# Fitting a minibinder to a Methanomassiliicoccales nucleotidyltransferase

How can a binder cover exposed hydrophobic side chains while accommodating the charges beside them? This mostly helical site on a Methanomassiliicoccales nucleotidyltransferase poses that problem to a 79-residue minibinder, which meets it with a loop and two helices.

Target: MNEYCQRIAFTMHRFGNDFDSFNKDYDYRSSVLFNLQQIGENAKLIRLWLSENSTYDWNPVCSFRDFIAHNYARVENKVIWKILIDDFPLMMNEVIRLKSL

Starting binder: SFLAGLSLEEQLPVVIFQYRVLQRMGESLEKQLKELEEDGDDEEEAKDIKKDLKTLKTMLPMYEEVIKIYQEAIAKQNQ

Modelled complex:
């Protein structure tokens, strides 16, 4: 989990922490896509944990990776960039904070 | 695997992030679908977007419930 989050941060540092760099570089966007999909692979483990405590069908949680893969190129690059700037740091900072406790 | 050794508290921020990604992409897809339908263009693309939005309508409430379950489990651990 944390490895792929760190790889997104390393990608942004390596390619440029700005929208223009992200928007013009297919390899930058492809690296981000791969790591977002790998973050989504944890959904299978989340489902297993939930299923140990519930008989409810949690299979829809596992659709995250496929949804990202199918729709990433369709969504405007500025939307993905806003996720990287607004939502991703909030997640990373919280994970880092919890690891330091 | 990734979740091995992670506490529920460490997992929750990641689940919330996944939820936010789905929300942001879904909002973009709804806007794109509206524009495609207004223009009358590309019925196959509009059909694909509708299929994915139907899947998303199942996923989003599921993620909301998962988040609640995580929050409740974390609260019990801290008692």

All structures here are modelled, so every effect on binding is a prediction, not a measurement. Edited residues belong to the binder, and the residues they touch belong to the target. Each round starts from the incumbent, the best design so far, and only an improvement is carried forward.

## Round 1

In the loop, Leu3 to Phe replaces a side chain touching Asn42, Leu45 and Ile46, and Leu6 to Met one grazing Lys99. In helix 2, Tyr63 to Phe removes a hydrogen bond to Val61's backbone. Is weaker binding to be expected?

No, better binding is predicted, and this becomes the incumbent. Phe63 meets Val61 and Phe64, Phe3 loses Leu45, and Met6 grazes Asn2. A nonpolar ring may suit position 63, though no edit is isolated.

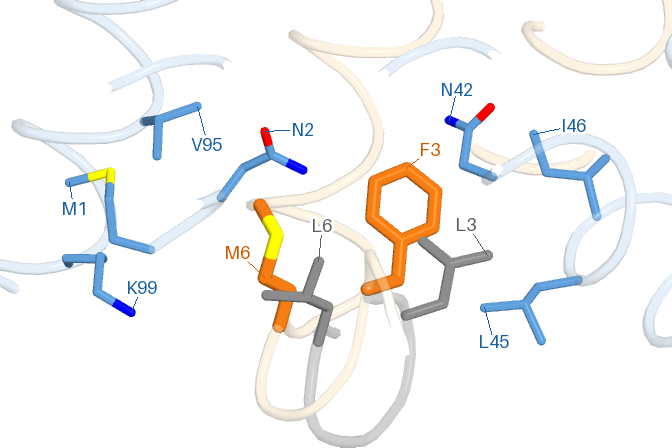
Leu3 to Phe and Leu6 to Met near Asn2, Asn42 and Ile46, with old side chains gray, new ones orange and target residues blue. Each close-up shows one of several predicted models, with close polar atoms joined by dashes; only those that persist from model to model count as bonds in the text.

## Round 2

Helix 1's Val14 touches Met91, its Phe17 touches Leu36, Ile83, Asp87, Phe88 and Met91, and helix 2's Glu65 touches Trp58. Do Val14 to Met, Phe17 to Leu and Glu65 to Asp favour binding?

They are predicted neither to help nor to hurt. Leu17 loses Leu36 and Ile83, while Met14 reaches Asn2, Cys5 and Ile39, perhaps compensating. Asp65 keeps Trp58.

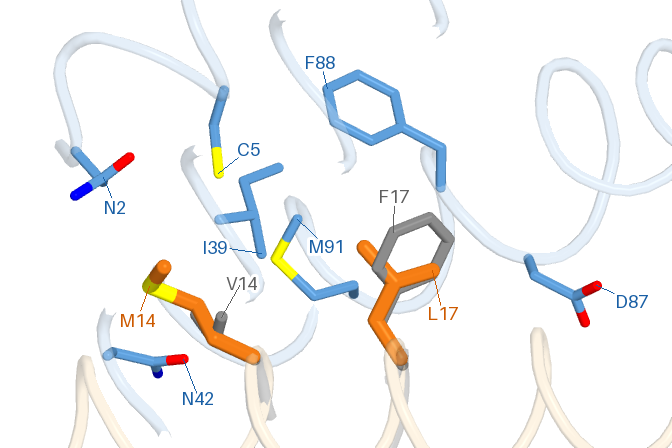
Phe17 to Leu and Val14 to Met near Ile39, Phe88 and Met91.

## Round 3

Phe3 lies against Asn42 and Ile46. In helix 2, Val66 touches Ile46 and Trp58, and Tyr70 touches Trp49. What are Phe3 to Leu, Val66 to Ile and Tyr70 to Met likely to do to predicted binding?

Likely nothing. Ile66 adds Leu50 and Val61, Met70 keeps Trp49, and Leu3 shifts to Leu45 and Trp49. Binder Phe2 loses contacts, possibly offsetting the gains.

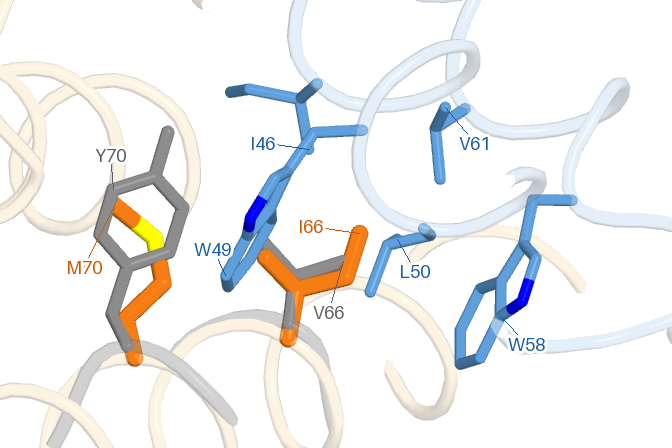
Val66 to Ile and Tyr70 to Met near Trp49 and Trp58.

## Round 4

In helix 1, Glu9 touches Leu98, and Met25 touches Ile68, Asn71, Val75 and Ile80. Helix 2's Met62 covers Tyr56, Trp58, Pro60 and Val61. Should Glu9 to Ala, Met25 to Phe and Met62 to Ala count as a downgrade?

No, the prediction is essentially a lateral move. Phe25 adds Phe67, Tyr72 and Ile83, while both alanines scarcely reach the target, so gains and losses may cancel.

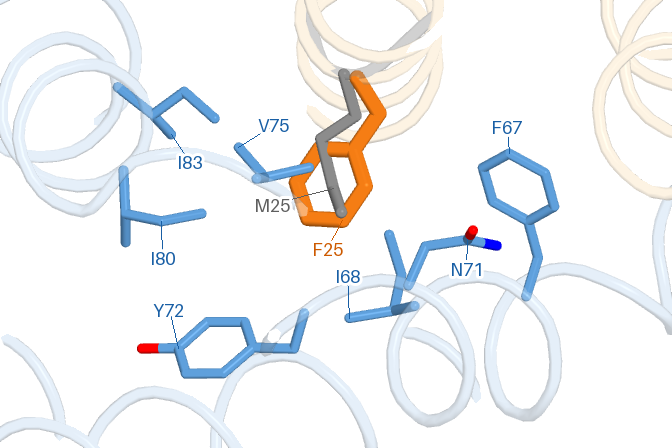
Met25 to Phe among Phe67, Tyr72 and Ile83.

## Round 5

Helix 1's Val15 grazes Asn42 and Ile46, Phe63 meets Val61 and Phe64, and Tyr70 meets Trp49. Would Val15 to Leu, Phe63 to Leu and Tyr70 to Met make a stronger or weaker candidate?

Neither; modelled binding seems equivalent. Leu15 and Met70 settle against Ile46, but Leu63 loses Phe64, plausibly an even hydrophobic trade.

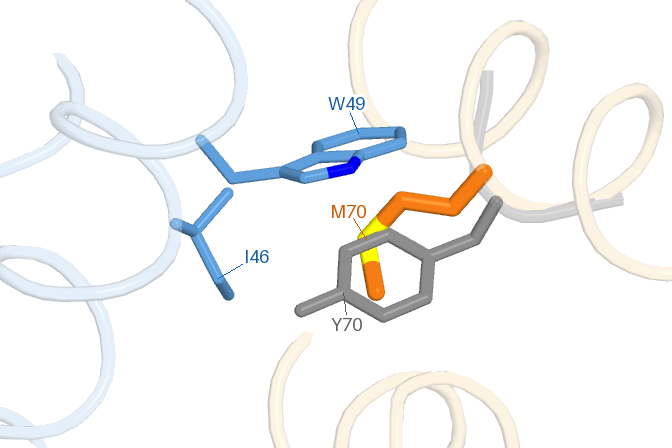
Tyr70 to Met beside Ile46 and Trp49.

## Round 6

Phe17 to Trp enlarges the ring beside Ile83 and Phe88. Met25 to Leu, near Ile68, and Met62 to Ile, on Trp58, introduce branching. Would one expect poorer binding than the incumbent's?

Yes, far poorer binding is expected. Trp17 trades Ile83 for Ile39, Leu25 gains Phe67 but loses Ile68, Asn71 and Ile80, and Ile62 loses Tyr56 and Val61. All remain hydrophobic, suggesting that shape matters.

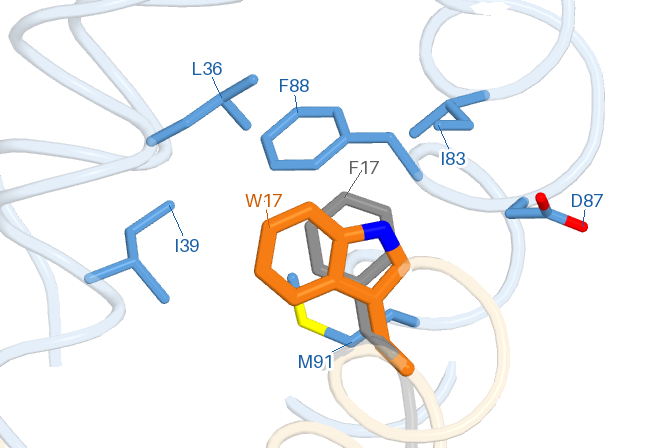
Phe17 to Trp near Ile39, Ile83 and Phe88.

## Round 7

Helix 1's Leu29 touches Phe67, Asn71, Arg74 and Val75. Helix 2's Asp48 pairs with Arg74, and Phe63 meets Val61 and Phe64. Do Leu29 to Asn, Asp48 to Trp and Phe63 to Val favour or disfavour binding?

They disfavour predicted binding. Asn29 hydrogen-bonds to Asn71, while Trp48 and Val63 only brush the target. One hydrogen bond probably cannot repay the lost packing and salt bridge.

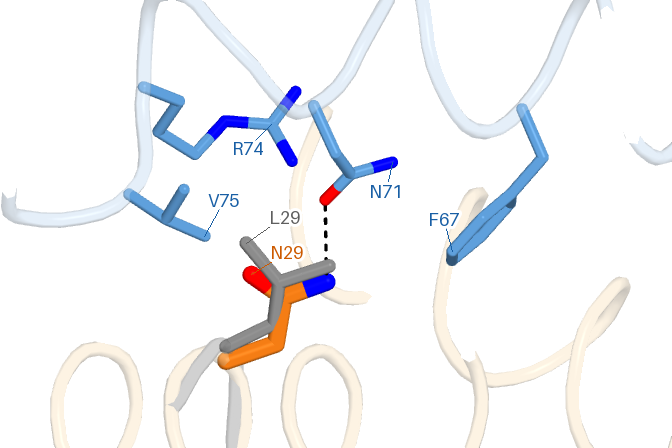
Leu29 to Asn near Phe67, Asn71 and Arg74.

## Round 8

The loop's Phe2 touches Asn2, Tyr4, Ile39 and Asn42. Helix 1's Gln18 touches Ile39 and Phe64 and hydrogen-bonds to Asn42, while Met25 lies against Ile68 and Ile80. What might Phe2 to Asp, Gln18 to Met and Met25 to Phe do to binding?

They are predicted to enhance it, giving a new incumbent. Asp2 hydrogen-bonds to the backbone of Asn2 and Glu3, Met18 fits against Ile39, Gly40, Ala43 and Phe64, and Phe25 again adds Phe67, Tyr72 and Ile83. Fuller hydrophobic burial may help, although Phe25 brings no net gain with its round 4 companions.

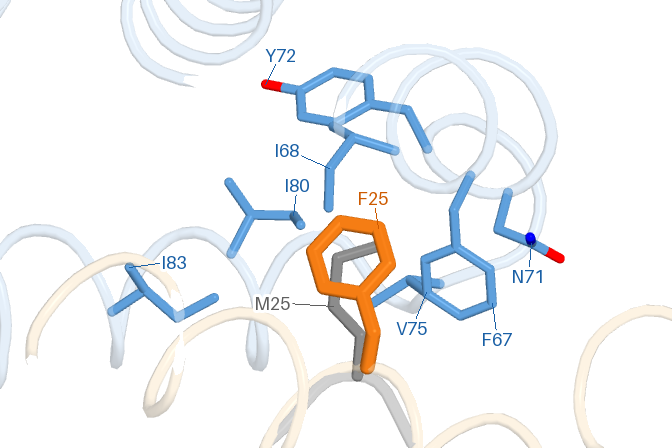
Met25 to Phe among Phe67, Ile68 and Tyr72.

## Round 9

Helix 1's Glu10 grazes Val95, Leu98 and Lys99. In helix 2, Asp52 touches Phe67, hydrogen-bonds to Asn71 and pairs with Arg74, and Thr58 touches Pro60. Are Glu10 to Gln, Asp52 to Gly and Thr58 to Arg a downgrade?

No, computed binding holds level. All three new residues make only glancing contact, so the contacts do not explain this tolerance.

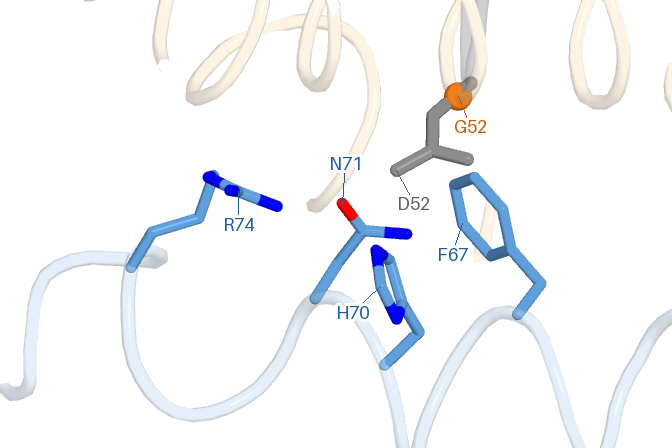
Asp52 to Gly near Asn71 and Arg74.

## Round 10

Phe3 covers Asn42, Leu45 and Ile46, helix 1's Leu8 touches Trp49, and helix 2's Glu45 pairs with Arg74. Are Phe3 to Tyr, Leu8 to Ile and Glu45 to Ile expected to give a stronger or weaker binder?

Weaker, the prediction suggests. Ile8 keeps Trp49, but Ile45 loses the salt bridge. Tyr3 moves to hydrogen-bond with Glu52 and Leu48's backbone, and binder Asp2 loses its hydrogen bonds, so loop displacement may contribute.

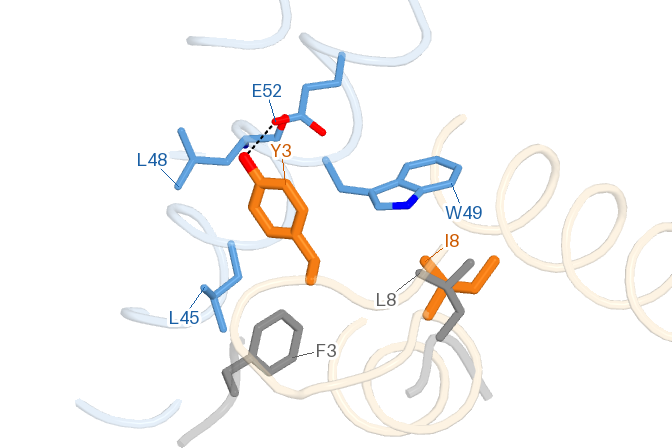
Phe3 to Tyr and Leu8 to Ile near Trp49 and Glu52, with the old binder overlaid on the new pose.

## Round 11

Glu10 brushes Leu98, helix 1's Val21 sits against Phe64 and Ile83, and helix 2's Leu56 touches Phe67. Would weaker binding be expected from Glu10 to Asn, Val21 to Gln and Leu56 to Phe?

Yes, much weaker binding is predicted. Asn10 touches Leu98 and Phe56 keeps Phe67. Gln21 adds a hydrogen bond to Tyr72, but burying its amide among hydrophobic neighbours may cost more than that returns.

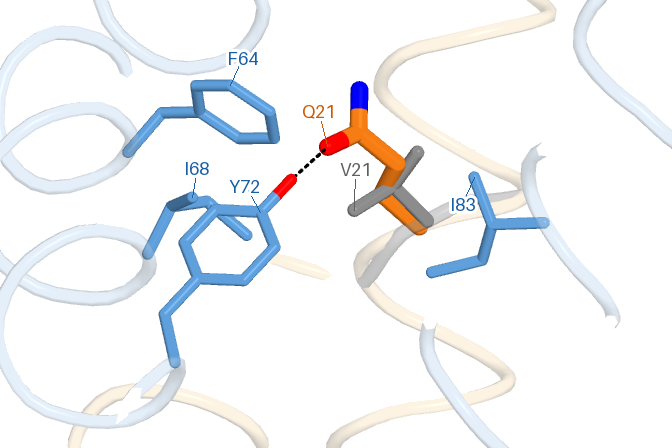
Val21 to Gln among Phe64, Tyr72 and Ile83.

## Round 12

Helix 1's Lys31 grazes Glu76, Asp52 engages Phe67, Asn71 and Arg74, and helix 2's Ile69 covers Trp49, Leu50 and Trp58. Do Lys31 to Arg, Asp52 to Glu and Ile69 to Arg help or hinder binding?

Neither, by prediction. Arg31 gains a salt bridge to Glu76, perhaps balancing the one to Arg74 that Glu52 forfeits. Arg69 keeps all three neighbours.

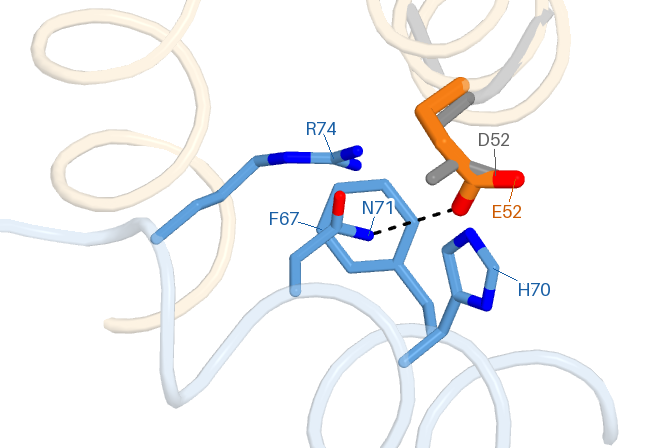
Asp52 to Glu near His70, Asn71 and Arg74.

## Round 13

Phe3 rests on Leu45 and Ile46, Phe17 fills the patch around Phe88, and Met18 spans Ile39 and Phe64. What are Phe3 to Tyr, Phe17 to Ser and Met18 to Ser likely to do?

They are expected to diminish binding sharply. Ser17 keeps only Met91, Ser18 only Phe64, and Tyr3 just brushes Leu45. Small polar serines probably leave hydrophobic surface uncovered.

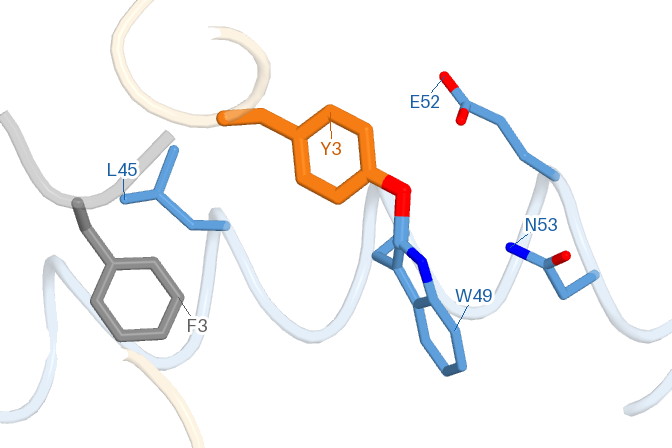
Phe3 to Tyr near Leu45 and Trp49, with the old binder overlaid on the new pose.

## Round 14

Along helix 2, Leu56 touches Phe67, while Met62 and Ile69 both meet Trp58 and its neighbours. Should Leu56 to Ile, Met62 to Phe and Ile69 to Met be considered a downgrade?

Yes, a predicted downgrade. Ile56 keeps Phe67, Phe62 trades Tyr56 and Pro60 for Leu50 and Val61, and Met69 loses Trp58. The fit around that tryptophan may suffer.

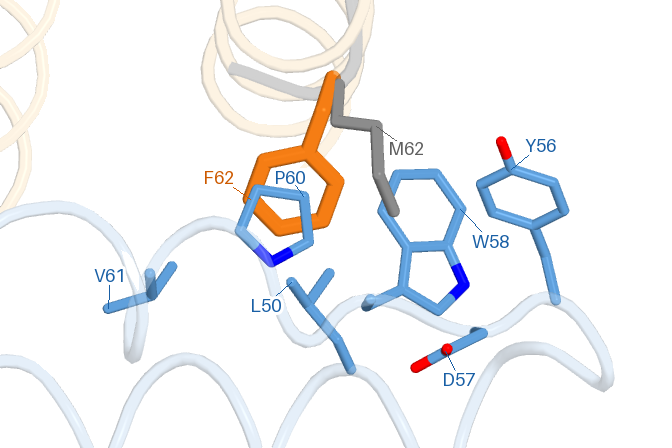
Met62 to Phe near Tyr56, Trp58 and Pro60.

## Round 15

Leu8 touches Trp49, Phe25 nestles among Phe67, Tyr72 and Ile80, and helix 2's Met59 covers Ser63, Phe64 and Phe67. Would Leu8 to Ala, Phe25 to Lys and Met59 to Phe make a stronger or weaker candidate?

Far weaker, by prediction. No reliable bound arrangement emerges, so new contacts are unknown. Lysine's charge in a hydrophobic pocket is one plausible cause.

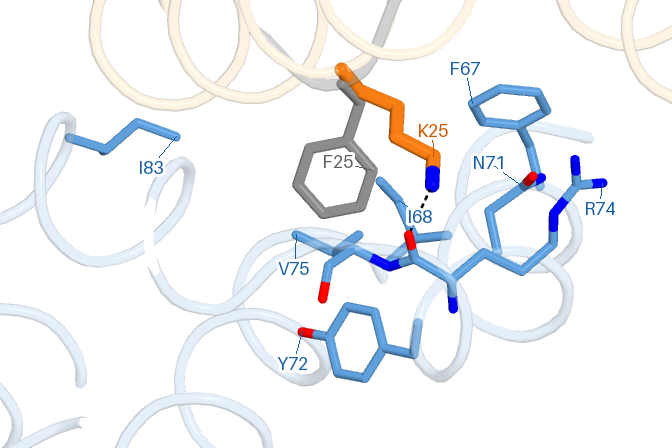
Phe25 to Lys with target Phe67, Tyr72 and Ile83.

## Round 16

Glu10 grazes Lys99, Met18 touches Ile39, Gly40, Ala43 and Phe64, and Glu45 pairs with Arg74. Would one expect Glu10 to Asp, Met18 to Lys and Glu45 to Ala to weaken binding?

Yes, predicted binding is weaker. Asp10 touches Lys99, and Lys18 hydrogen-bonds to Gly40's backbone but loses Ile39 and Ala43. Burying its charge may hurt, as may Ala45's missing salt bridge.

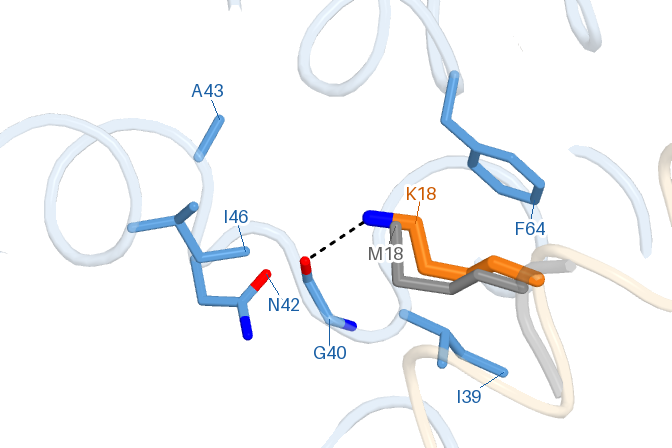
Met18 to Lys near Ile39, Gly40 and Phe64.

## Round 17

Glu9 brushes Leu98, Val14 skims Ile39, Asn42, Met91 and Val95, and Val66 touches Leu50 and Trp58. Do Glu9 to Tyr, Val14 to Phe and Val66 to Met favour binding?

They are computed to disfavour it. Tyr9 meets Leu98, Phe14 reaches Asn2, Cys5, Met91 and Val95, and Met66 adds Val61. Binder Val15 and Met18 lose Ile46 and Ile39 respectively, hinting at crowding.

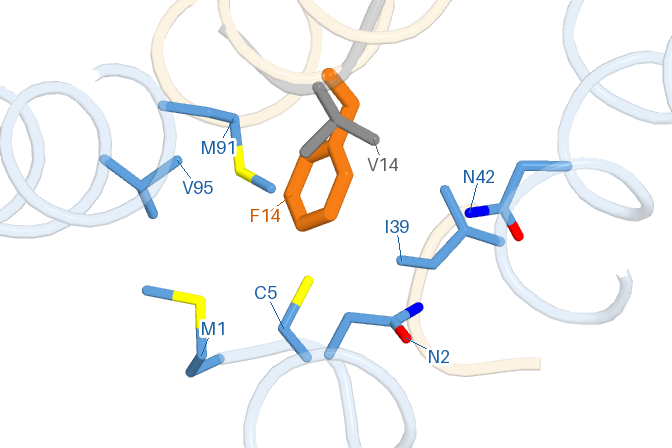
Val14 to Phe near Cys5, Met91 and Val95.

## What does this target want from a binder?

The best design comes from round 8 and carries Phe2 to Asp, Leu3 to Phe, Leu6 to Met, Gln18 to Met, Met25 to Phe and Tyr63 to Phe. It is predicted to bind better than the start, with a confidently modelled interface.

Final binder: SDFAGMSLEEQLPVVIFMYRVLQRFGESLEKQLKELEEDGDDEEEAKDIKKDLKTLKTMLPMFEEVIKIYQEAIAKQNQ

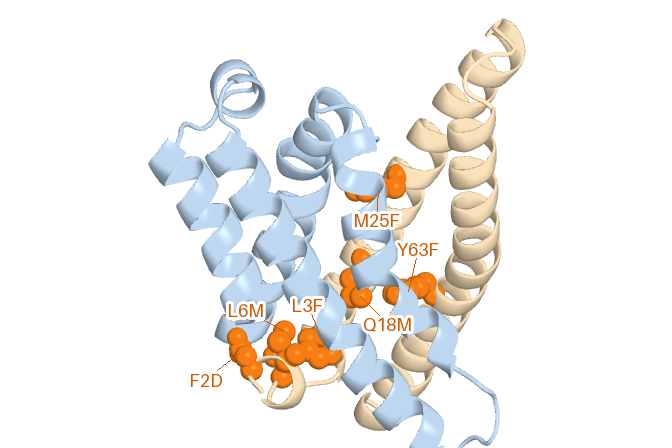
The final complex, with the target pale blue, the binder pale orange and changed side chains as orange spheres.

The predictions favour a hydrophobic stripe on helix 1: Phe17 against Phe88 and Met91, Met18 and Val21 against Phe64, and Phe25 among Phe67, Tyr72 and Ile83. On helix 2, they favour nonpolar Met62, Phe63, Val66 and Ile69 around target Trp58 and Val61, with acidic Glu45 and Asp48 facing Arg74. In the binder's loop, Asp2 supplies hydrogen bonds and Phe3 covers Ile46, while binder positions 52 and 70 appear tolerant.

Because edits come in groups, single-residue lessons remain inferences. The predictions argue against polar or charged replacements in the stripe, stripping the acids at binder positions 45 and 48, and adding bulk that disturbs neighbouring contacts.